Nanobody mutants against a DUF1330 domain-containing protein

The starting design is a 119-residue nanobody (VHH) that sits against a largely helical surface of its target, a DUF1330 domain-containing protein from Pseudomonadota.

Target sequence: MSEPYVVPEKEIFEQLMGMAKDHPVEMINLIKFNAQAKYEDGTVATGAEAYKTYSQNAAKFVEGVGGKVIWSGKPELTFIGPQDENWDLAFVVRYPNGQAFIDMVTNPEYIKVTKHRKAAVETSRLIRTKPAE

Starting design: EVQLVESGGGLVQPGGSLTLSCAASGFIDSDEFTAWYRQAPGKKRELVAGIFDSSTTYYMDSVKGRFTISRDNAKNSVYLQMNSLRAEDTAVYYCATLFIAEKDLKFVWGQGTLVTVSS

Predicted complex (target, then binder):
Amino acid sequence: MSEPYVVPEKEIFEQLMGMAKDHPVEMINLIKFNAQAKYEDGTVATGAEAYKTYSQNAAKFVEGVGGKVIWSGKPELTFIGPQDENWDLAFVVRYPNGQAFIDMVTNPEYIKVTKHRKAAVETSRLIRTKPAE
Amino acid sequence: EVQLVESGGGLVQPGGSLTLSCAASGFIDSDEFTAWYRQAPGKKRELVAGIFDSSTTYYMDSVKGRFTISRDNAKNSVYLQMNSLRAEDTAVYYCATLFIAEKDLKFVWGQGTLVTVSS
């Protein structure tokens, strides 16, 4: 299985841009950190520290489109799944609609802070869901 | 290196039309997302319309049905046809190309072209 999932593939980004935008979305996040952050400028930090920096800088963009973290947890055990698949952080962000998520991820100022996420993340999952009900 | 040059901005009355052009110089790959962003005074830059190399298009809600984005690969150019212009469309319009490669996202920006919609 391709190991590092950090940014979307172009075809998936294209698919997102064409999906329905008129209902709330809840984005499921699973994150595995690098042991050491991989900054291009050589900045020294752990992956966890770099992800904290990303989260702090990204918060205003999430909030600016009406997004809200509605659940978070520290993964402790993959009870069913590949035994070598271990996550460091899990959380869900609710956006008021699909347009809000698109607006955030295409905002050039948000994109500037993603260098911290790229440095921090060994692999991740980011899954768009339509809330049940 | 890719350089983007916008043209076609100007002063127009409400209800009028303009065509913006974005010409690329240097190396441009048809596998990218090219878009028009706009920035009104005191506002943040916002995505207006975009076109993928597949010719799939995206429009913000307020411009749907009024704006049309298109591409001419032979001229390495992307166009934004703006019809039924409104005062709220007044902004500096920027062409941008987003590159998605090797787990990285990068924009290349043009210098902008001003559109003023005023009676």

All structures and binding changes here are a computer's predictions, not observations. Residues are numbered sequentially along each chain, not by an antibody scheme, and belong to the binder unless marked as the target's.

Phe33 in CDR1, Phe52 in CDR2, and Leu98 and Ile100 in CDR3 gather around target Phe13. Ser54 and Thr56 hydrogen-bond to target Glu14, and Tyr58 to target Gln99. Framework residues Tyr37, Leu47 and Trp109 cover target Thr106 and Pro108, while CDR3 also reaches target Val6, Ile111 and Lys118. Each mutant is built on and compared with the reference, the best design so far, beginning with this one.

1. In which direction does glutamine in place of Asp104 shift predicted affinity for the target? Prediction: Upward; affinity likely rises a great deal. In CDR3, the aspartate forms a salt bridge with target Lys118 but lies near the like charge of target Glu40. Glutamine still rests against that lysine and adds a hydrogen bond to target Thr114. The new bond and the relief from repulsion probably outweigh the lost salt bridge. This mutant becomes the reference.

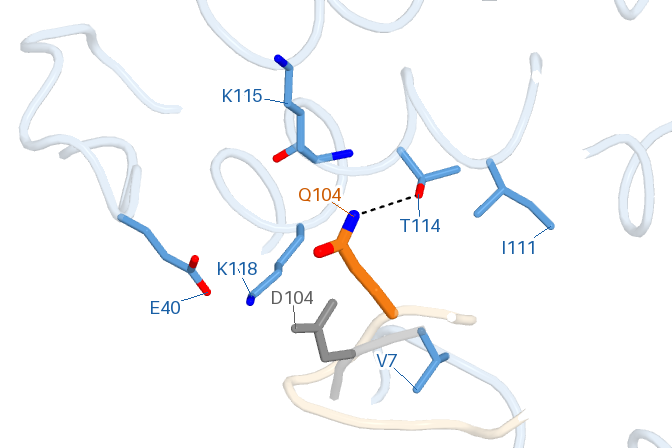
Glutamine (orange) in place of Asp104 (gray), with target residues including Glu40, Thr114 and Lys118 in blue. The close-ups each come from a single predicted structure, whose polar contacts are dashed; a bond that most other predictions lack is treated as absent in the text.

2. Claim: the mutant with glutamate in place of Gln104 is a better predicted binder than the reference. Agree or disagree? Prediction: Disagree; it is expected to bind worse. The salt bridge to target Lys118 returns, but so does the negative charge near target Glu40, and the bond to target Thr114 disappears. The two side chains are almost the same size, which points to charge and hydrogen bonding as the cause. Gln104 stays.

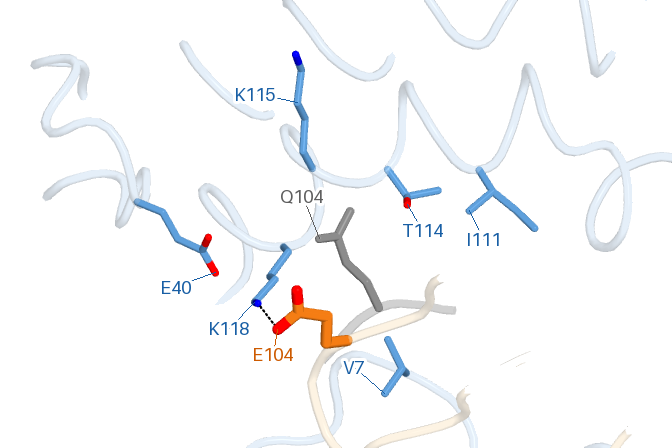
Glutamate in place of Gln104, with target Glu40, Thr114 and Lys118.

3. Do proline in place of Ile100 and arginine in place of Glu102 together make the modelled binder stick better? Prediction: No, they likely weaken binding. In CDR3, Ile100 only grazes the target from Val7 to Lys10, while proline settles against that lysine. Arginine removes a negative charge near target Glu40, but loses the backbone hydrogen bond to target Lys118 and finds no lasting partner. Leu105 also leaves target Ile111. These losses may explain the decline, though neither mutation is tested alone. Neither is kept.

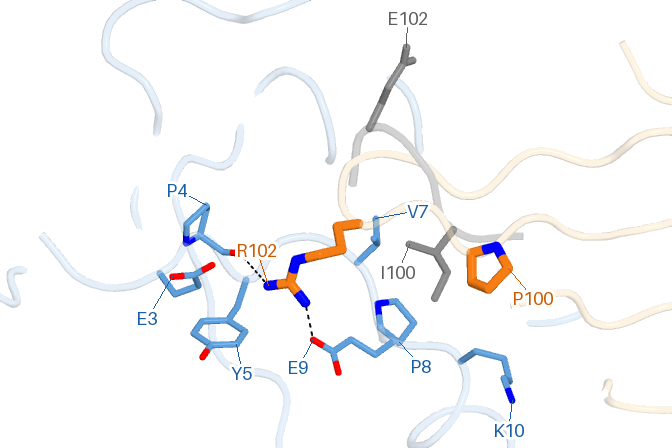
Proline in place of Ile100 and arginine in place of Glu102, with the old binder laid onto the new pose and target Val7, Pro8, Glu9 and Lys10 shown.

4. Is the mutant with tryptophan in place of Tyr58 expected to bind worse than the reference? Prediction: Yes, far worse. This CDR2 tyrosine lies against target Met17, Lys21 and Ile102 and hydrogen-bonds to target Gln99. The mutant cannot be placed reliably on the target, so its contacts are unknown. The double ring may simply be too large for the site. Tyr58 stays.

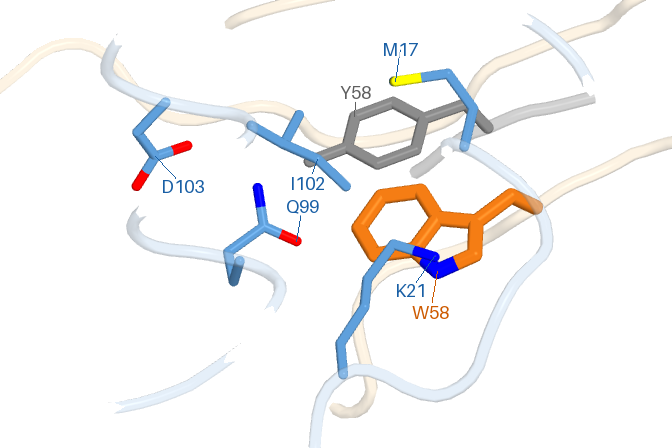
Tryptophan in place of Tyr58, with target Met17, Lys21, Gln99 and Ile102.

5. Which way does isoleucine in place of Phe107 move predicted affinity? Prediction: Upward; affinity likely rises. Both side chains, late in CDR3, touch target Pro108 and Ile111, and elsewhere Ile100 gains contact with target Val7. The unchanged partners explain little, but a smaller, branched side chain may fit this hydrophobic patch more comfortably. This mutant becomes the reference.

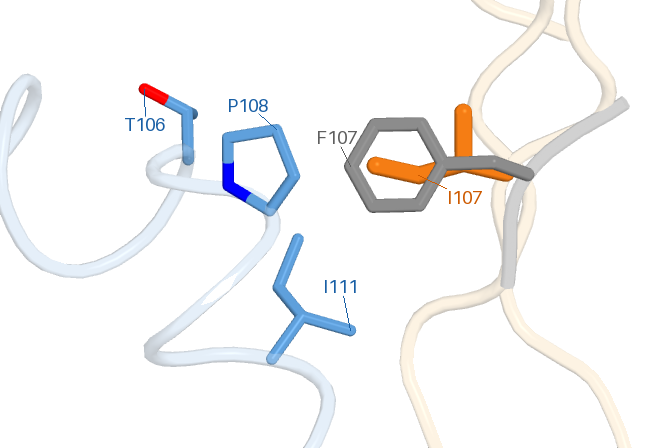
Isoleucine in place of Phe107, with target Thr106, Pro108 and Ile111.

6. Claim: leucine in place of Lys103 gives a better predicted binder than the reference. Agree or disagree? Prediction: Disagree; it is likely about equal. Either side chain at this CDR3 position leans on target Val6 and Lys118, suggesting that the positive charge matters little here. Lys103 stays.

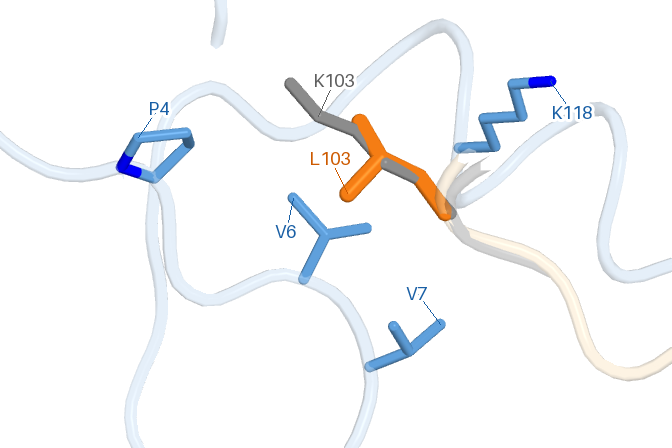
Leucine in place of Lys103, with target Val6 and Lys118.

7. In your view, does asparagine in place of Tyr58 make the modelled binder stick better? Prediction: No, binding likely stays roughly where it is. Asparagine gives up contact with target Lys21 and Ile102, yet still touches target Met17 and hydrogen-bonds to target Gln99. A small polar side chain can apparently stand in for the ring. The reference is unchanged.

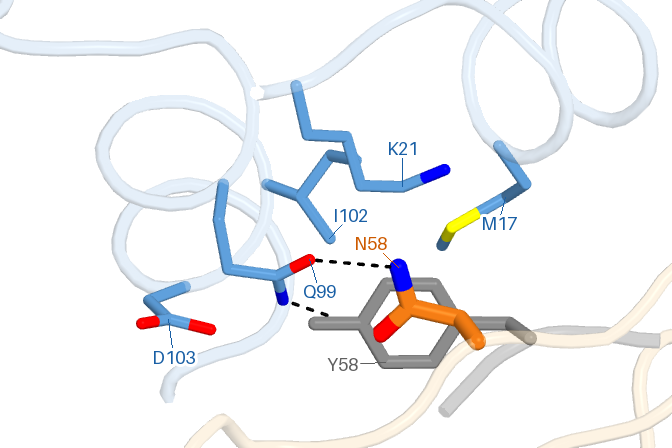
Asparagine in place of Tyr58, with target Met17, Lys21, Gln99 and Ile102.

8. Is the mutant with arginine in place of Phe52 expected to bind worse than the reference? Prediction: Yes, much worse. The CDR2 phenylalanine spans Phe13, Glu14 and Met17 on a target helix. Arginine forms a salt bridge with target Glu14 but abandons both hydrophobic partners, and Ser54 and Thr56 lose their hydrogen bonds to that glutamate. One charge pair seems a poor exchange for all of this. Phe52 stays.

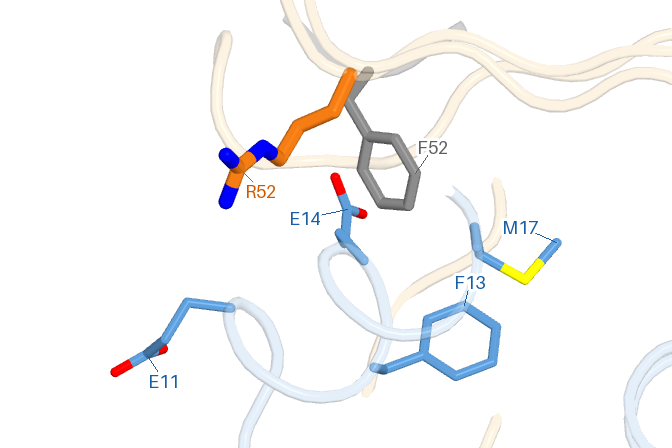
Arginine in place of Phe52, with target Phe13, Glu14 and Met17.

9. In which direction does leucine in place of Tyr58 shift predicted affinity? Prediction: Downward; affinity likely drops. Leucine touches only target Ile102. It lacks the contact with target Met17 and the hydrogen bond to target Gln99 that tyrosine and asparagine share, so hydrophobicity alone appears insufficient here. Phe33 also loses touch with target Phe13. Tyr58 stays.

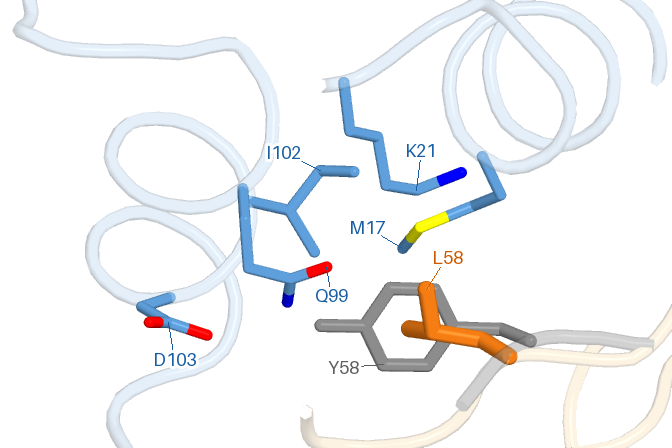
Leucine in place of Tyr58, with target Met17, Gln99 and Ile102.

10. Claim: methionine in place of Thr57, with phenylalanine in place of Gln104, gives a better predicted binder. Agree or disagree? Prediction: Disagree; it is expected to bind worse. Position 57 in CDR2 makes no consistent target contact before or after. Phenylalanine still meets target Lys118 but cannot hydrogen-bond to target Thr114, and Glu102 loses its backbone bond to that lysine. Position 104 is the likelier cause, although the pairing leaves this unproven. Neither mutation is kept.

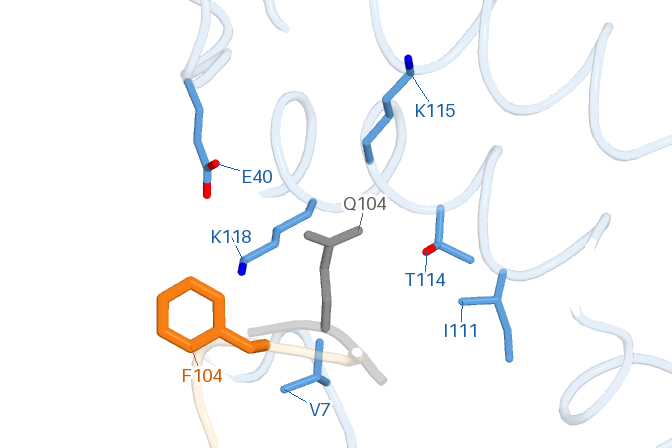
Phenylalanine in place of Gln104, with target Glu40, Thr114 and Lys118.

11. Would you expect asparagine in place of Lys103 to make the binder stick better? Prediction: No, computed binding stays about the same. Asparagine keeps the contacts with target Val6 and Lys118, as leucine does. The position seems to accept polar and hydrophobic side chains alike. Lys103 stays.

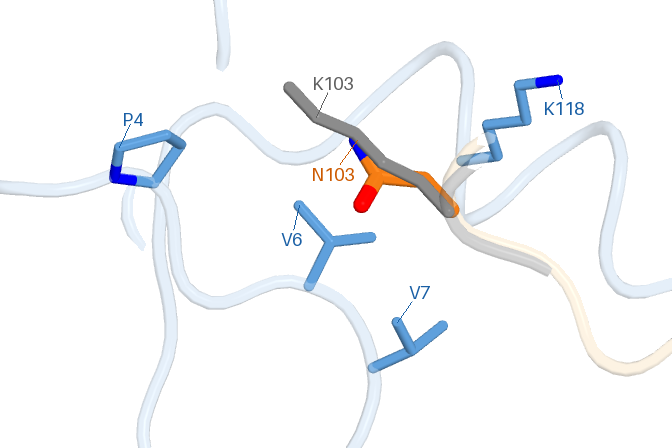
Asparagine in place of Lys103, with target Val6 and Lys118.

12. Is the mutant with phenylalanine in place of Leu105 expected to bind worse than the reference? Prediction: No, it is likely equivalent. This CDR3 leucine touches target Ile111, and the larger ring reaches target Pro8 and Phe13 as well. The contacts do not explain why that wider reach brings no gain. Leu105 stays.

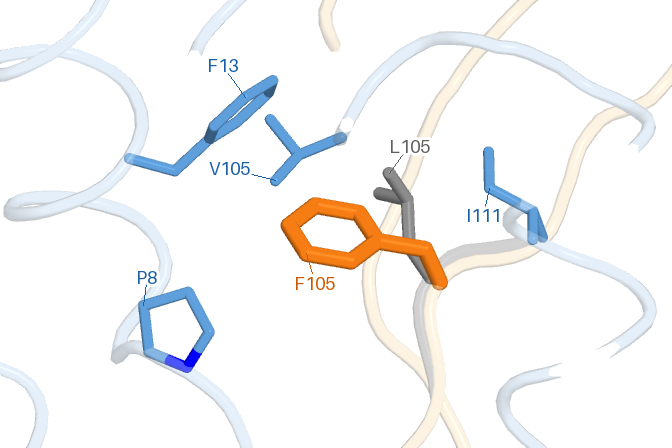
Phenylalanine in place of Leu105, with target Pro8, Phe13 and Ile111.

13. Which way does glutamate in place of Phe52 move predicted affinity? Prediction: Downward; affinity likely drops steeply. Glutamate loses the ring's contacts with target Phe13 and Met17 and sets a negative charge beside target Glu14, to which Ser54 and Thr56 no longer bond. Since arginine suffers the same losses with the opposite charge, the missing hydrophobic ring is probably the main problem. Phe52 stays.

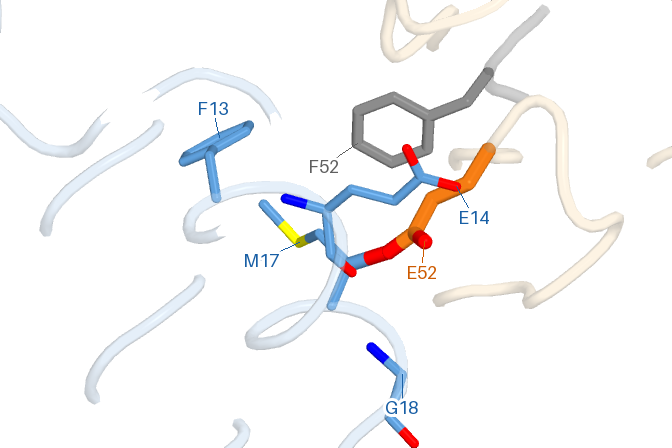
Glutamate in place of Phe52, with target Phe13, Glu14 and Met17.

14. Claim: glutamine in place of Asp31 gives a better predicted binder than the reference. Agree or disagree? Prediction: Disagree; it is likely about equal. In CDR1, glutamine keeps the contact with target Lys10 and removes a like charge near target Glu11. Farther away, Tyr59 and Asp61 gain backbone hydrogen bonds to target Lys21 and Gln99, respectively. These changes look helpful, so the contacts leave the tie unexplained. Asp31 stays.

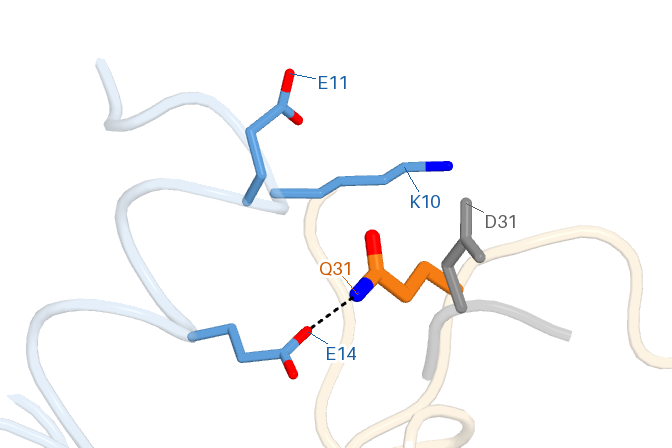
Glutamine in place of Asp31, with target Lys10, Glu11 and Glu14.

15. Do methionine in place of Phe33 and aspartate in place of Glu102 together make the modelled binder stick better? Prediction: Yes, binding likely improves. Methionine keeps the CDR1 contacts with target Phe13 and Met17. Aspartate, still near target Glu40, retains the backbone bond to target Lys118 and adds a salt bridge to it. Tyr59 and Asp61 gain backbone bonds to target Lys21 and Gln99, while Tyr58 loses its bond to the latter, which is apparently dispensable here. The salt bridge may help, but neither mutation can be credited alone. Both enter the reference.

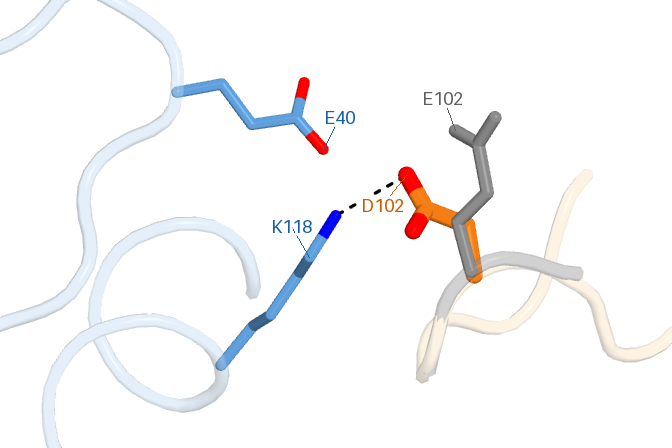
Aspartate in place of Glu102, with target Glu40 and Lys118.

16. Is the mutant with alanine in place of Ser54 expected to bind worse than the reference? Prediction: No, it is likely equivalent. The CDR2 serine hydrogen-bonds to target Glu14, which alanine only brushes. That bond seems to add little, perhaps because Thr56 still holds the same glutamate. Ser54 stays.

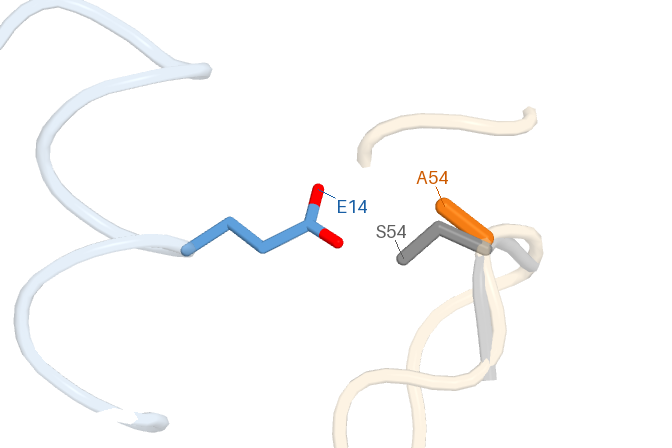
Alanine in place of Ser54, with target Glu14.

17. In which direction does arginine in place of Lys103 shift predicted affinity? Prediction: Neither direction; affinity is likely unchanged. Arginine preserves both the positive charge and the contacts with target Val6 and Lys118, in keeping with a tolerant position. Lys103 stays.

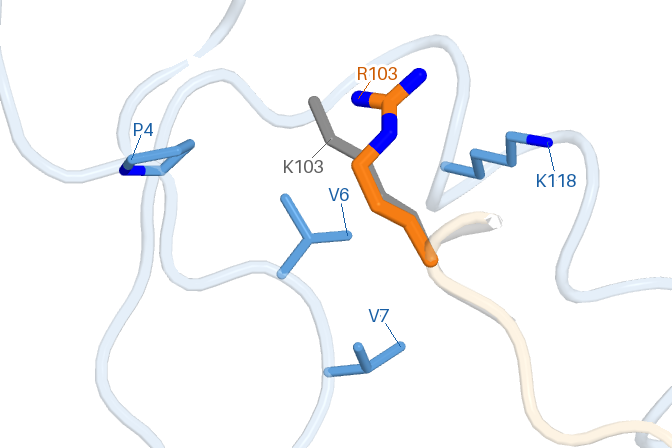
Arginine in place of Lys103, with target Val6 and Lys118.

18. Claim: serine in place of Tyr58, with aspartate in place of Ile100, gives a better predicted binder. Agree or disagree? Prediction: Disagree; it is expected to bind far worse. Serine touches target Met17 and bonds to its backbone, but misses target Lys21 and Ile102. Ile100 lies against target Val7, Pro8, Lys10 and Phe13, whereas aspartate holds none of them. The binder shifts, and Met33 parts from target Phe13 and Met17. A charge probably suits the largely hydrophobic surroundings of position 100 poorly, though the two mutations' effects cannot be separated. Neither is kept.

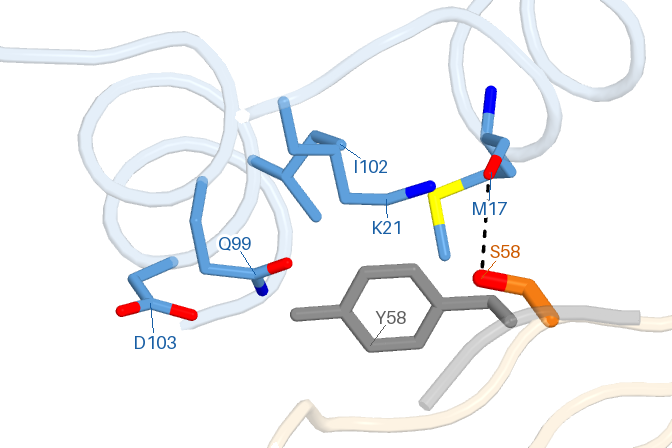
Serine in place of Tyr58, with target Met17, Lys21, Gln99 and Ile102.

The best design overall is mutant 15, which is predicted to bind far better than the start. It carries methionine in place of Phe33, aspartate in place of Glu102, glutamine in place of Asp104 and isoleucine in place of Phe107, and its interface is modelled with confidence.

Final design: EVQLVESGGGLVQPGGSLTLSCAASGFIDSDEMTAWYRQAPGKKRELVAGIFDSSTTYYMDSVKGRFTISRDNAKNSVYLQMNSLRAEDTAVYYCATLFIADKQLKIVWGQGTLVTVSS

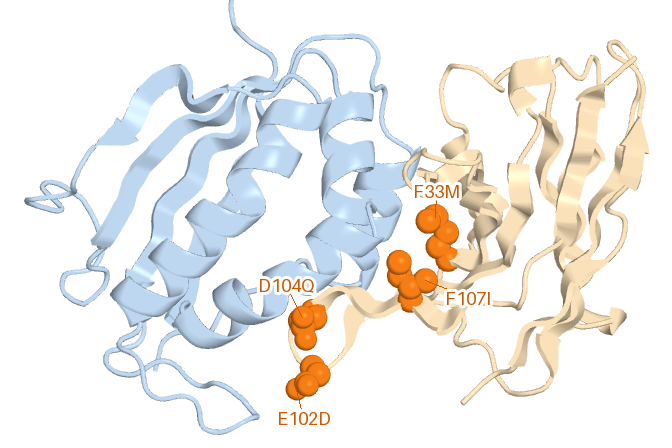
The whole final complex, with the target pale blue, the binder pale orange and side chains that differ from the start as orange spheres.

For this target, the predictions favor hydrophobic cover over its Phe13 and Met17, supplied by Phe52 with Met33 and Ile100 alongside. They prefer isoleucine to phenylalanine at position 107, against target Pro108 and Ile111. Near target Glu40 and Lys118, they favor neutral glutamine at 104, able to hydrogen-bond to target Thr114, and a backbone bond from 102 to that lysine. Aspartate at 102 is supported only together with methionine at 33. Position 58 does best with tyrosine or asparagine, which offer a polar group while touching target Met17. Framework residues Tyr37, Leu47 and Trp109 remain at the interface but are untested.

The mutations tried at 31, 54, 103 and 105 leave predicted affinity about the same. The predictions argue against either charge at 52, tryptophan or leucine at 58, and an acid at 104. On the weaker evidence of paired mutations, they also discourage serine at 58, proline or aspartate at 100, arginine at 102 and phenylalanine at 104.